Nanobody swaps against a Bacteroidota DUF4783 protein

The target is a DUF4783 domain-containing protein from Bacteroidota, possibly one domain of a longer chain.

Target sequence: MAGPFEDVVAALKKGDVTALSKQLDKTVEINIGGRSNSYSKAQADIILKDFFEKNQVKSFELIHQGEAGGGSRFGVGKLVTSGGEFRLSFFLQKKGDVLVLNELRFESK

Starting nanobody (VHH): QLQLVESGGGLVQAGGSMRLSCAASRNIAIYALGWHRQAPGKQRELVAKIVFDTPNYADSVKGRFTISRDNTKNTVYLQMNSLKVEDTAVYYCAAGSWDSDFAYWGQGTQVTVSS

In silico complex, binder last:
């Protein structure tokens, strides 16, 4: 049975923004190219759809994952897209009994 | 933007021990972290780095220095044992992406080892 972390990885591998957005927290930090902003889930969905429309996913390779304290989990990986290769980092924050995606970082290689 | 602040430096006798700390302004779990040092008139050199859970050390400090990280406190440490006069330098904390050069640097903390 896959959990939220594995669902995020699967969504990233497919570039499936709908699946990715299901994992989002109410408020999400998105960093693209060094510019970081805090967004509502609805705003983040728009931002991510635009990003993946312009950068169609060819592959995603999870390089490392771990715990970041307080039951949080993080992953880092290589995202290869039509617009180039990105270092991708993401965090899932534990809230009660659930993990929610509250941070995504896209750094061009 | 990740900010790094070193602390814990000072004067110590040769053979002694000292622990440096580096506080980060945000979550460090995704970064490679390192300590560099620069003695007067010398080039800055890598002392230790940790990529996720894997540490690496300069030959000159192996067995004496230990790098560690506490992701819950956003802090990286350098435990320095069996200190030598040659370890005298300004020590800098650094961070960067796991497969890249260090991009974020602290201001440094002075370590002086007296005989």
């Amino acid at each position: 049975m896959a959990g939220p972390f594995e669902d995020v990885v699967a969504a990233l591998k497919k570039g499936d923004v709908t699946a990715l957005s299901k994992q989002l927290d109410k408020t999400v930090e998105i960093n693209i190219g060094g510019r970081s902003n805090s967004y509502s889930k609805a705003q983040a969905d728009i931002i991510l759809k635009d990003f993946f429309e312009k950068n169609q996913v060819k592959s995603f390779e999870l390089i490392h994952q771990g715990e970041a304290g307080g039951g949080s989990r993080f992953g880092v990986g290589k995202l290869v897209t039509s617009g180039g290769e990105f270092r991708l980092s993401f965090f899932l924050q534990k809230k009660g009994d659930v993990l929610v995606l509250n941070e995504l970082r896209f750094e061009s290689k | 933007q990740l900010q790094l602040v070193e602390s814990g430096g000072g004067l110590v006798q040769a053979g002694g021990s000292m622990r440096l700390s580096c506080a980060a302004s945000r979550n460090i779990a995704i970064y490679a972290l390192g300590w560099h040092r620069q003695a007067p008139g010398k080039q800055r050199e890598l002392v230790a780095k940790i990529v996720f859970d894997t540490p690496n050390y300069a030959d000159s400090v192996k067995g004496r220095f230990t790098i560690s990280r506490d992701n819950t406190k956003n802090t990286v440490y350098l435990q320095m044992n069996s200190l030598k006069v040659e370890d005298t330098a300004v020590y800098y904390c650094a961070a960067g992406s796991w497969d890249s050069d260090f991009a974020y640097w602290g201001q440094g903390t002075q370590v002086t080892v007296s005989s």

The site lies across beta strands, where hydrophobic target residues I63, F74, V76 and F91 sit alongside charged E29, R87, E103, R105 and E107. All structures and binding effects here come from a prediction model, not from experiments.

Numbering is sequential along each chain and follows no antibody scheme. Residues belong to the binder unless labelled as the target's. Each mutant is built on and compared with the reference, the best design so far.

1. I30L changes a CDR1 residue that rests on target F74, V76, S89 and F91. The mutant is a far poorer predicted binder, and the starting design remains the reference. No reliable pose emerges. Leucine matches isoleucine in size and greasiness, so the position of the branch probably matters.

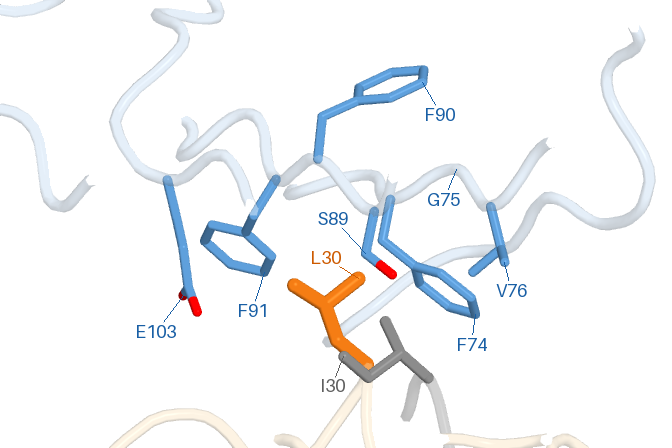
I30L near target F74, V76, S89 and F91, with the old side chain gray, the new one orange and the target's residues blue. Dashes in these pictures mark polar contacts in a single prediction; the text counts only contacts that most of the models share.

2. N27W/D53T/S100G alters each CDR. N27 lies against target F91, while D53 grazes target H64 and S100 grazes target R87. The mutant comes out ahead in the prediction and becomes the reference. W27 covers target F91, N102 and E103 and hydrogen-bonds to that glutamate; T53 and G100 make no lasting contact. Y31 also gains a hydrogen bond to target E103, I30 trades target V76 and F91 for E103 and R105, and S97 loses its bond to target E107. The broad indole plausibly helps, though this mutant cannot separate the swaps.

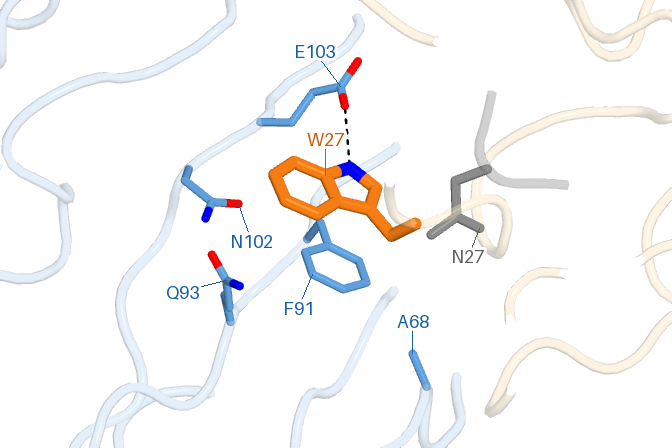
N27W with target F91, N102 and E103.

3. W27N/Y31L/S97G replaces the indole on target F91, N102 and E103, the tyrosine on target E103 and R105, and a CDR3 serine skimming target R105 and E107. It underperforms badly in silico. N27 retains only target F91 and L31 only target R105, while G97 stays marginal. Losing the CDR1 hydrogen bonds to target E103 may outweigh a new W98 backbone bond to target E107.

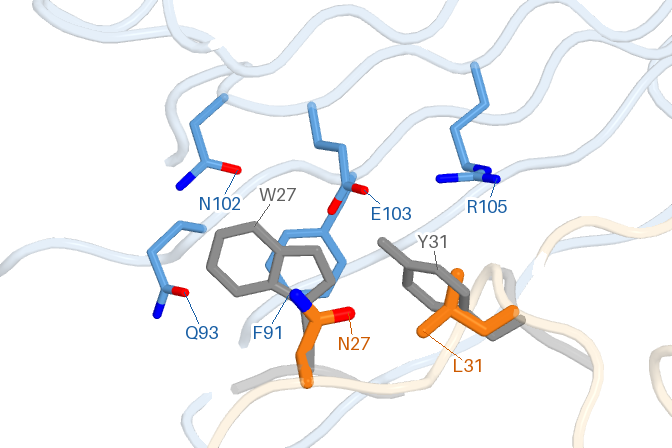
W27N and Y31L with target F91, N102, E103 and R105.

4. W27N/P55A removes the same indole and changes a CDR2 proline with no stable target contact. The pair is predicted to destabilize the complex. N27 touches target F91 and hydrogen-bonds to target E103, and A55 stays unengaged. Reduced packing at position 27 is the likely cost, despite added CDR3 contacts with target I63, R87 and E107.

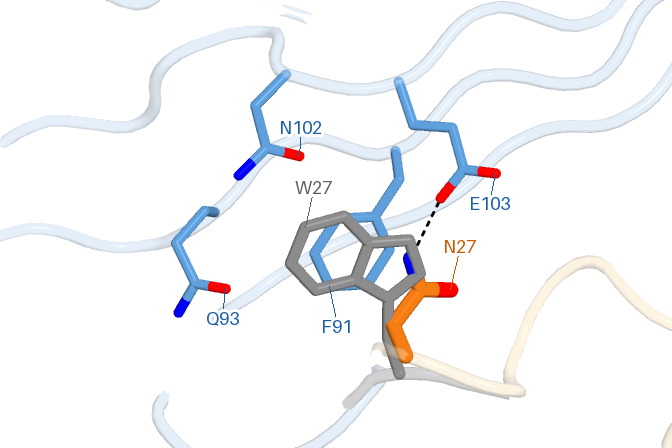
W27N beside target F91, Q93, N102 and E103.

5. I30Y/Y104H changes the isoleucine now on target F74, S89, E103 and R105, plus a CDR3 tyrosine brushing target E29. The mutant comes out far behind in the prediction. Y30 reaches target V76 and hydrogen-bonds to target E103, but Y31 loses its own bond there and W27 leaves target N102. H104 holds no contact. The larger ring at position 30 may disturb its neighbours.

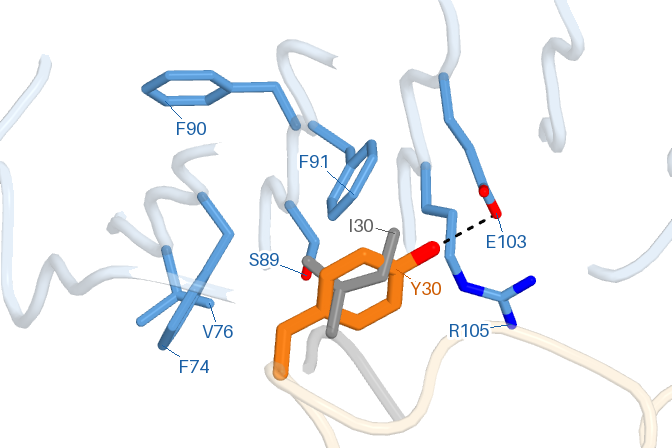
I30Y with target F74, V76, S89, E103 and R105.

6. R26I/I30Y/D99T combines that swap of I30 with changes to R26 in CDR1, salt-bridged to target E29 and E103, and D99 in CDR3, salt-bridged to target R87. Predicted binding is much poorer. The model cannot place the nanobody with confidence, so lost charge pairing and crowding are only possible explanations.

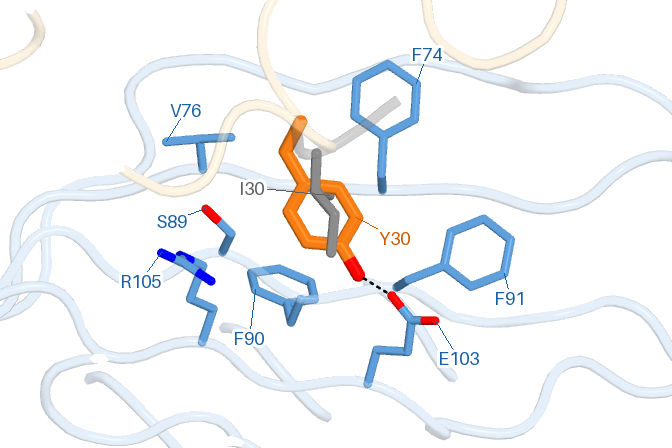
I30Y among target F74, S89, F91 and R105.

7. W27N alone takes the indole off target F91, N102 and E103. It is predicted to destabilize the complex greatly. Asparagine still meets target F91 and hydrogen-bonds to target E103, which suggests that the value of tryptophan lies in its wide packing surface. This single swap supports a real contribution from W27 in mutant 2.

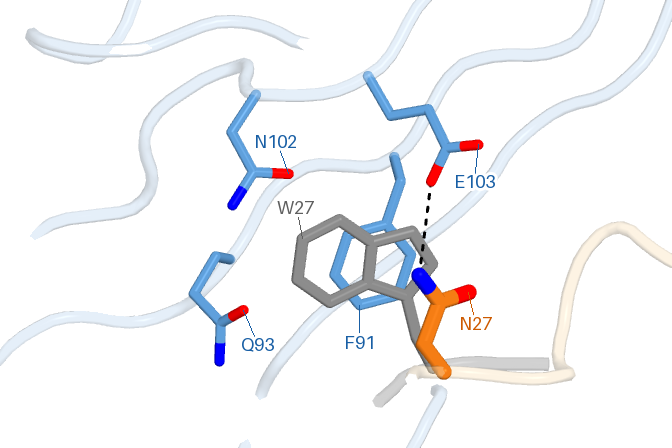
W27N with target F91, N102 and E103.

8. I30V/Y31Q shortens the side chain on target F74, S89, E103 and R105 and replaces the ring that lies on target R105 and bonds to target E103. The mutant underperforms severely in silico. There is no dependable pose to inspect; both swaps reduce nonpolar surface, which may leave CDR1 poorly anchored.

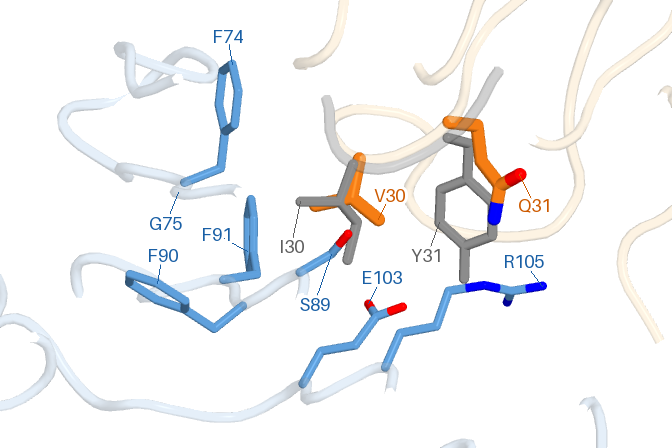
I30V and Y31Q with target F74, S89, E103 and R105.

9. P55G/A103S changes residues in CDR2 and CDR3, neither in sustained contact with the target. The mutant is a better predicted binder and becomes the reference. The new residues are equally unengaged, so contacts do not explain the gain. Altered loop flexibility is one possibility.

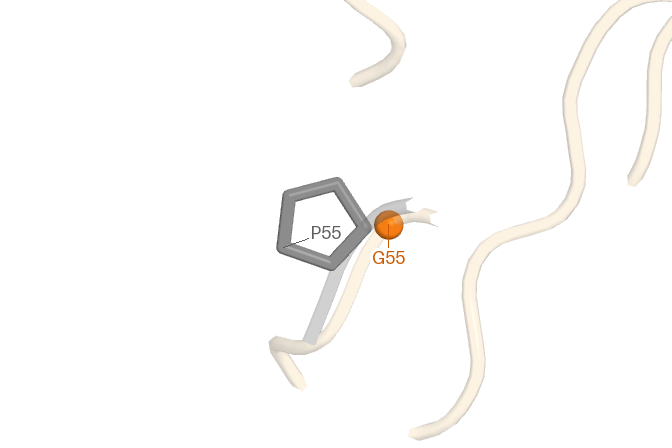
P55G, with no target residue near enough to draw.

10. W27N/S97T exchanges the indole on target F91, N102 and E103 and the serine at the edge of target R105 and E107. It falls far behind in the prediction. T97 settles against target E107, while N27 keeps target F91 and the hydrogen bond to target E103. As in mutant 7, the missing indole surface probably dominates.

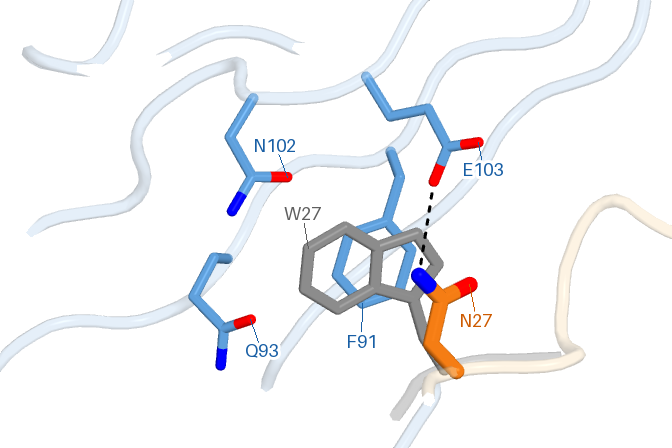
W27N near target F91, Q93, N102 and E103.

11. A32G removes a methyl group from a CDR1 residue with no persistent target contact. The mutant strongly outperforms the reference in silico and replaces it. G32 makes no contact itself, but I30 now reaches target F90, Y31 presses against target E103, and F52 meets target I63. The extra room or backbone freedom may let these side chains seat more closely.

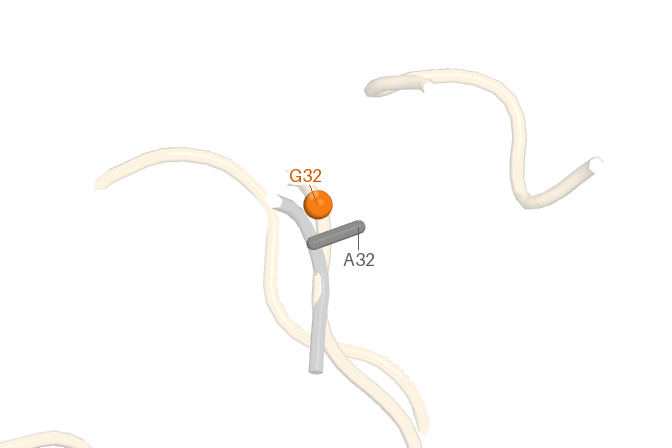
A32G, with no target residue within drawing range.

12. A29V/F52Y enlarges a CDR1 alanine on target F74 and adds a hydroxyl to the CDR2 ring on target I63, H64 and V76. The result is a poorer predicted binder. V29 adds target A68 and F91, and Y52 hydrogen-bonds to target R87, yet the packing that I30 and Y31 just gained disappears. The new contacts may come at the expense of CDR1's fit.

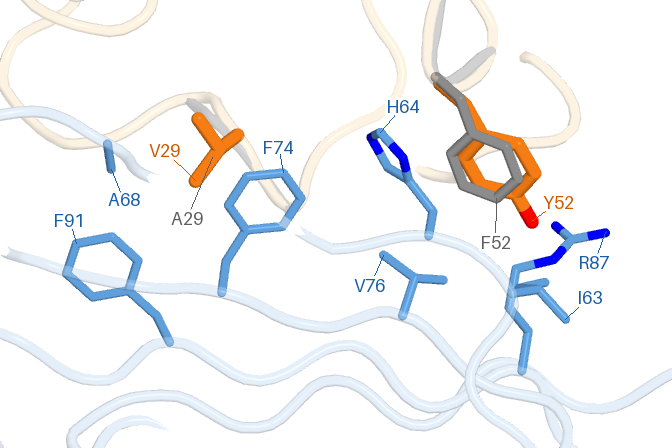
A29V and F52Y with target H64, A68, F74, V76 and R87.

13. I30N/Y31K puts polar side chains where I30 touches target F74, S89, F90, E103 and R105 and Y31 engages the latter two. The swaps are predicted to destabilize the complex severely. N30 hydrogen-bonds to target E103 but packs only against target F74. K31 forms a salt bridge to target E103 while R26 loses its own, and W98 loses its bonds to target S89 and E107. Charge pairing apparently cannot replace the lost packing.

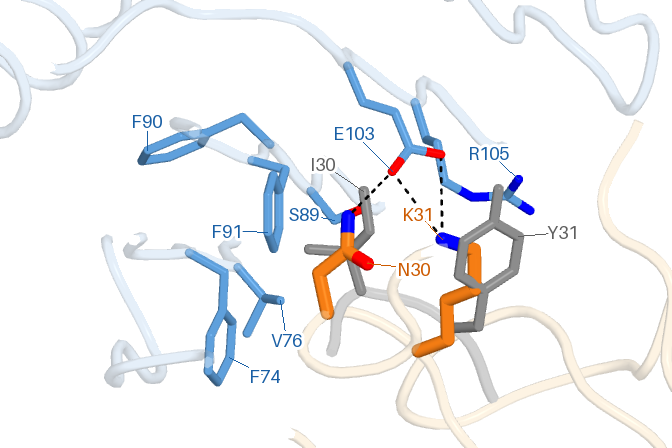
I30N and Y31K with target F74, S89, E103 and R105.

14. W27Y/A29Y substitutes tyrosines for the indole on target F91, N102 and E103 and the alanine on target F74. The mutant comes out far behind in the prediction. Y27 preserves the hydrogen bond but misses target N102, and Y29 adds target A68. Y31 no longer packs against target E103, nor framework T72 against target G69. A smaller ring at 27, excess bulk at 29, or both could be responsible.

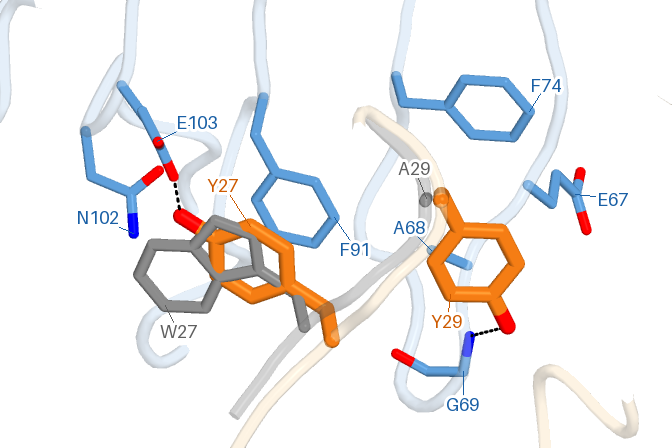
W27Y and A29Y with target A68, F74, F91, N102 and E103.

15. S97T adds a methyl group to the serine that skims target R105 and E107. Predicted binding is essentially unchanged, and the reference keeps serine. T97 rests against target E107 to no evident benefit, which fits W27N being the costly swap in mutant 10.

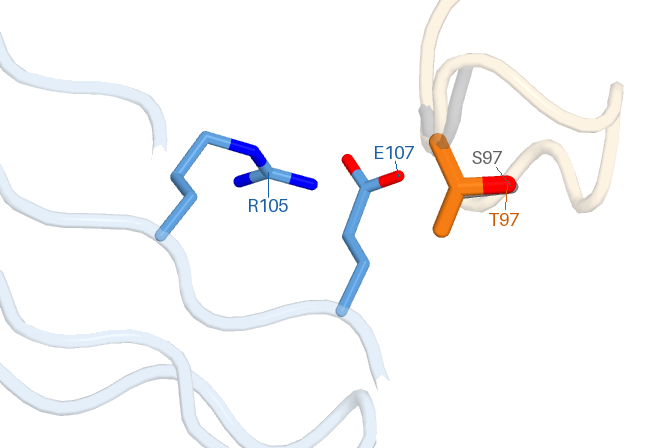
S97T with target R105 and E107.

16. V51Q/F52Q/W98Y changes a CDR2 valine grazing target R87, the ring on target I63, H64 and V76, and a CDR3 tryptophan that lies on target V76, R87 and E107 and hydrogen-bonds to target S89. The mutant underperforms in silico. Q51 remains peripheral, and Q52 trades target I63 and V76 for F74. Y98 keeps the backbone bond to target E107 but loses the packing there and the bond to target S89. Either aromatic replacement could account for the decline.

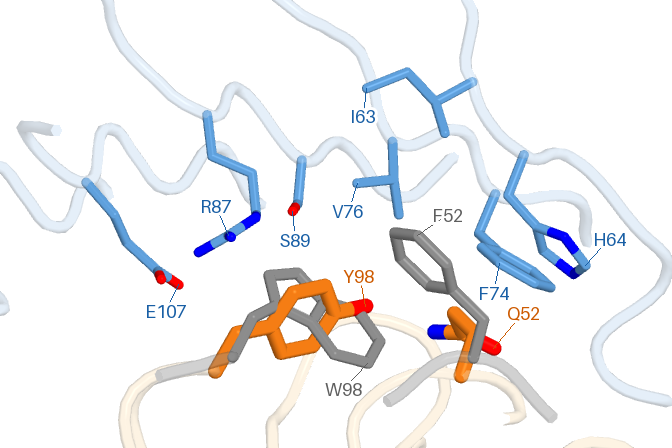
F52Q and W98Y with target I63, V76, R87, S89 and E107.

17. Y31T replaces the ring that lies against target E103 and R105 and hydrogen-bonds to the glutamate. This is a much poorer predicted binder. T31 has no lasting contact, probably because its hydroxyl sits too close to the backbone to reach as far as tyrosine's does.

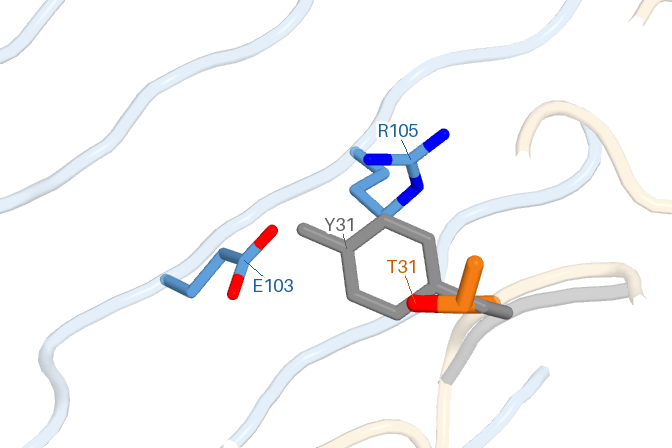
Y31T with target E103 and R105.

18. W27S/I30V/G96Y shrinks the CDR1 residues covering the patches around target F91 and F74 and enlarges a CDR3 glycine that brushes target R105. It lands far behind in the prediction. The pose is uncertain, so the cause cannot be assigned, although lost CDR1 packing would agree with earlier mutants.

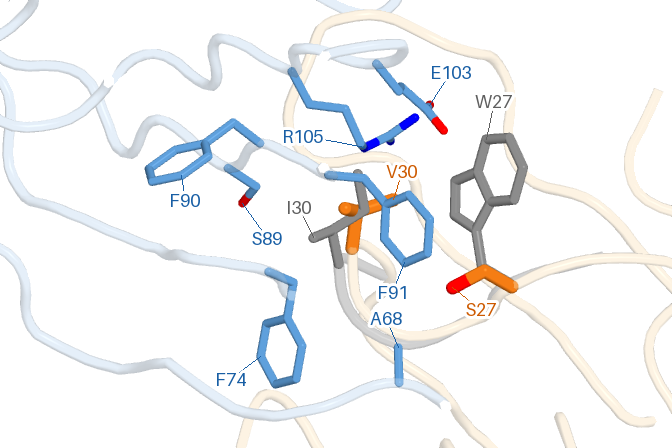
W27S and I30V laid onto the reference pose, with target F74, F91, E103 and R105.

19. V51Q alone changes the valine at the fringe of target R87. The mutant comes out about level in the prediction and is not kept. Q51 touches that arginine just as lightly, which points to F52Q, W98Y or both as the cost in mutant 16.

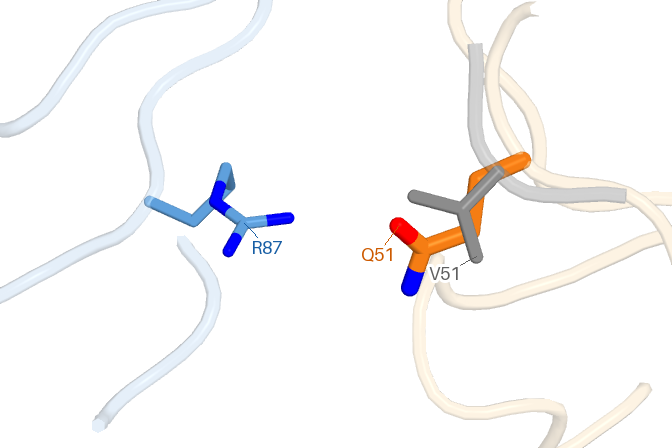
V51Q with target R87.

The best design is mutant 11, which carries N27W/A32G/D53T/P55G/S100G/A103S. It is a far better predicted binder than the start, and its interface is modelled with confidence.

Final sequence: QLQLVESGGGLVQAGGSMRLSCAASRWIAIYGLGWHRQAPGKQRELVAKIVFTTGNYADSVKGRFTISRDNTKNTVYLQMNSLKVEDTAVYYCAAGSWDGDFSYWGQGTQVTVSS

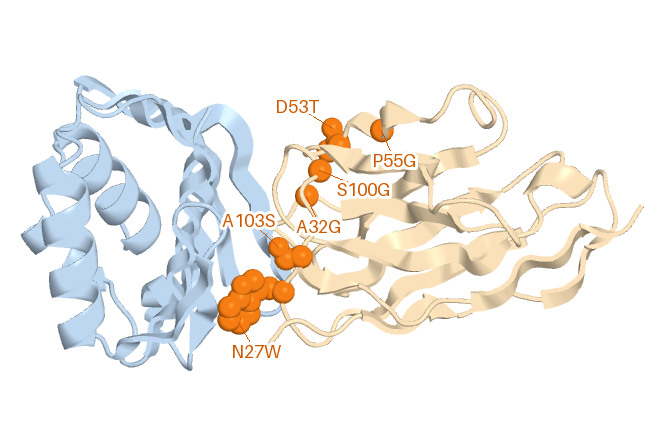
The final complex, with the target pale blue, the binder pale orange and side chains that differ from the start as orange spheres.

Against this target, the predictions favor a closely fitted CDR1. They call for a broad indole at 27 over target F91, N102 and E103, isoleucine at 30 against target F74, S89 and F90, and tyrosine at 31 reaching target E103 and R105. R26 pairs with target E29 and E103, though its contribution is never isolated. Glycine is strongly preferred to alanine at 32 despite making no contact, and P55G/A103S helps as a pair. F52 and W98 extend the aromatic cover around target V76 and appear worth keeping, as does a small residue at 29, although that evidence comes from combined swaps. Positions 51 and 97 tolerate glutamine and threonine, respectively.

The predictions argue against shrinking the rings at 27 or 31, replacing I30 even with leucine, and adding hydrogen bonds or salt bridges at the expense of CDR1 packing.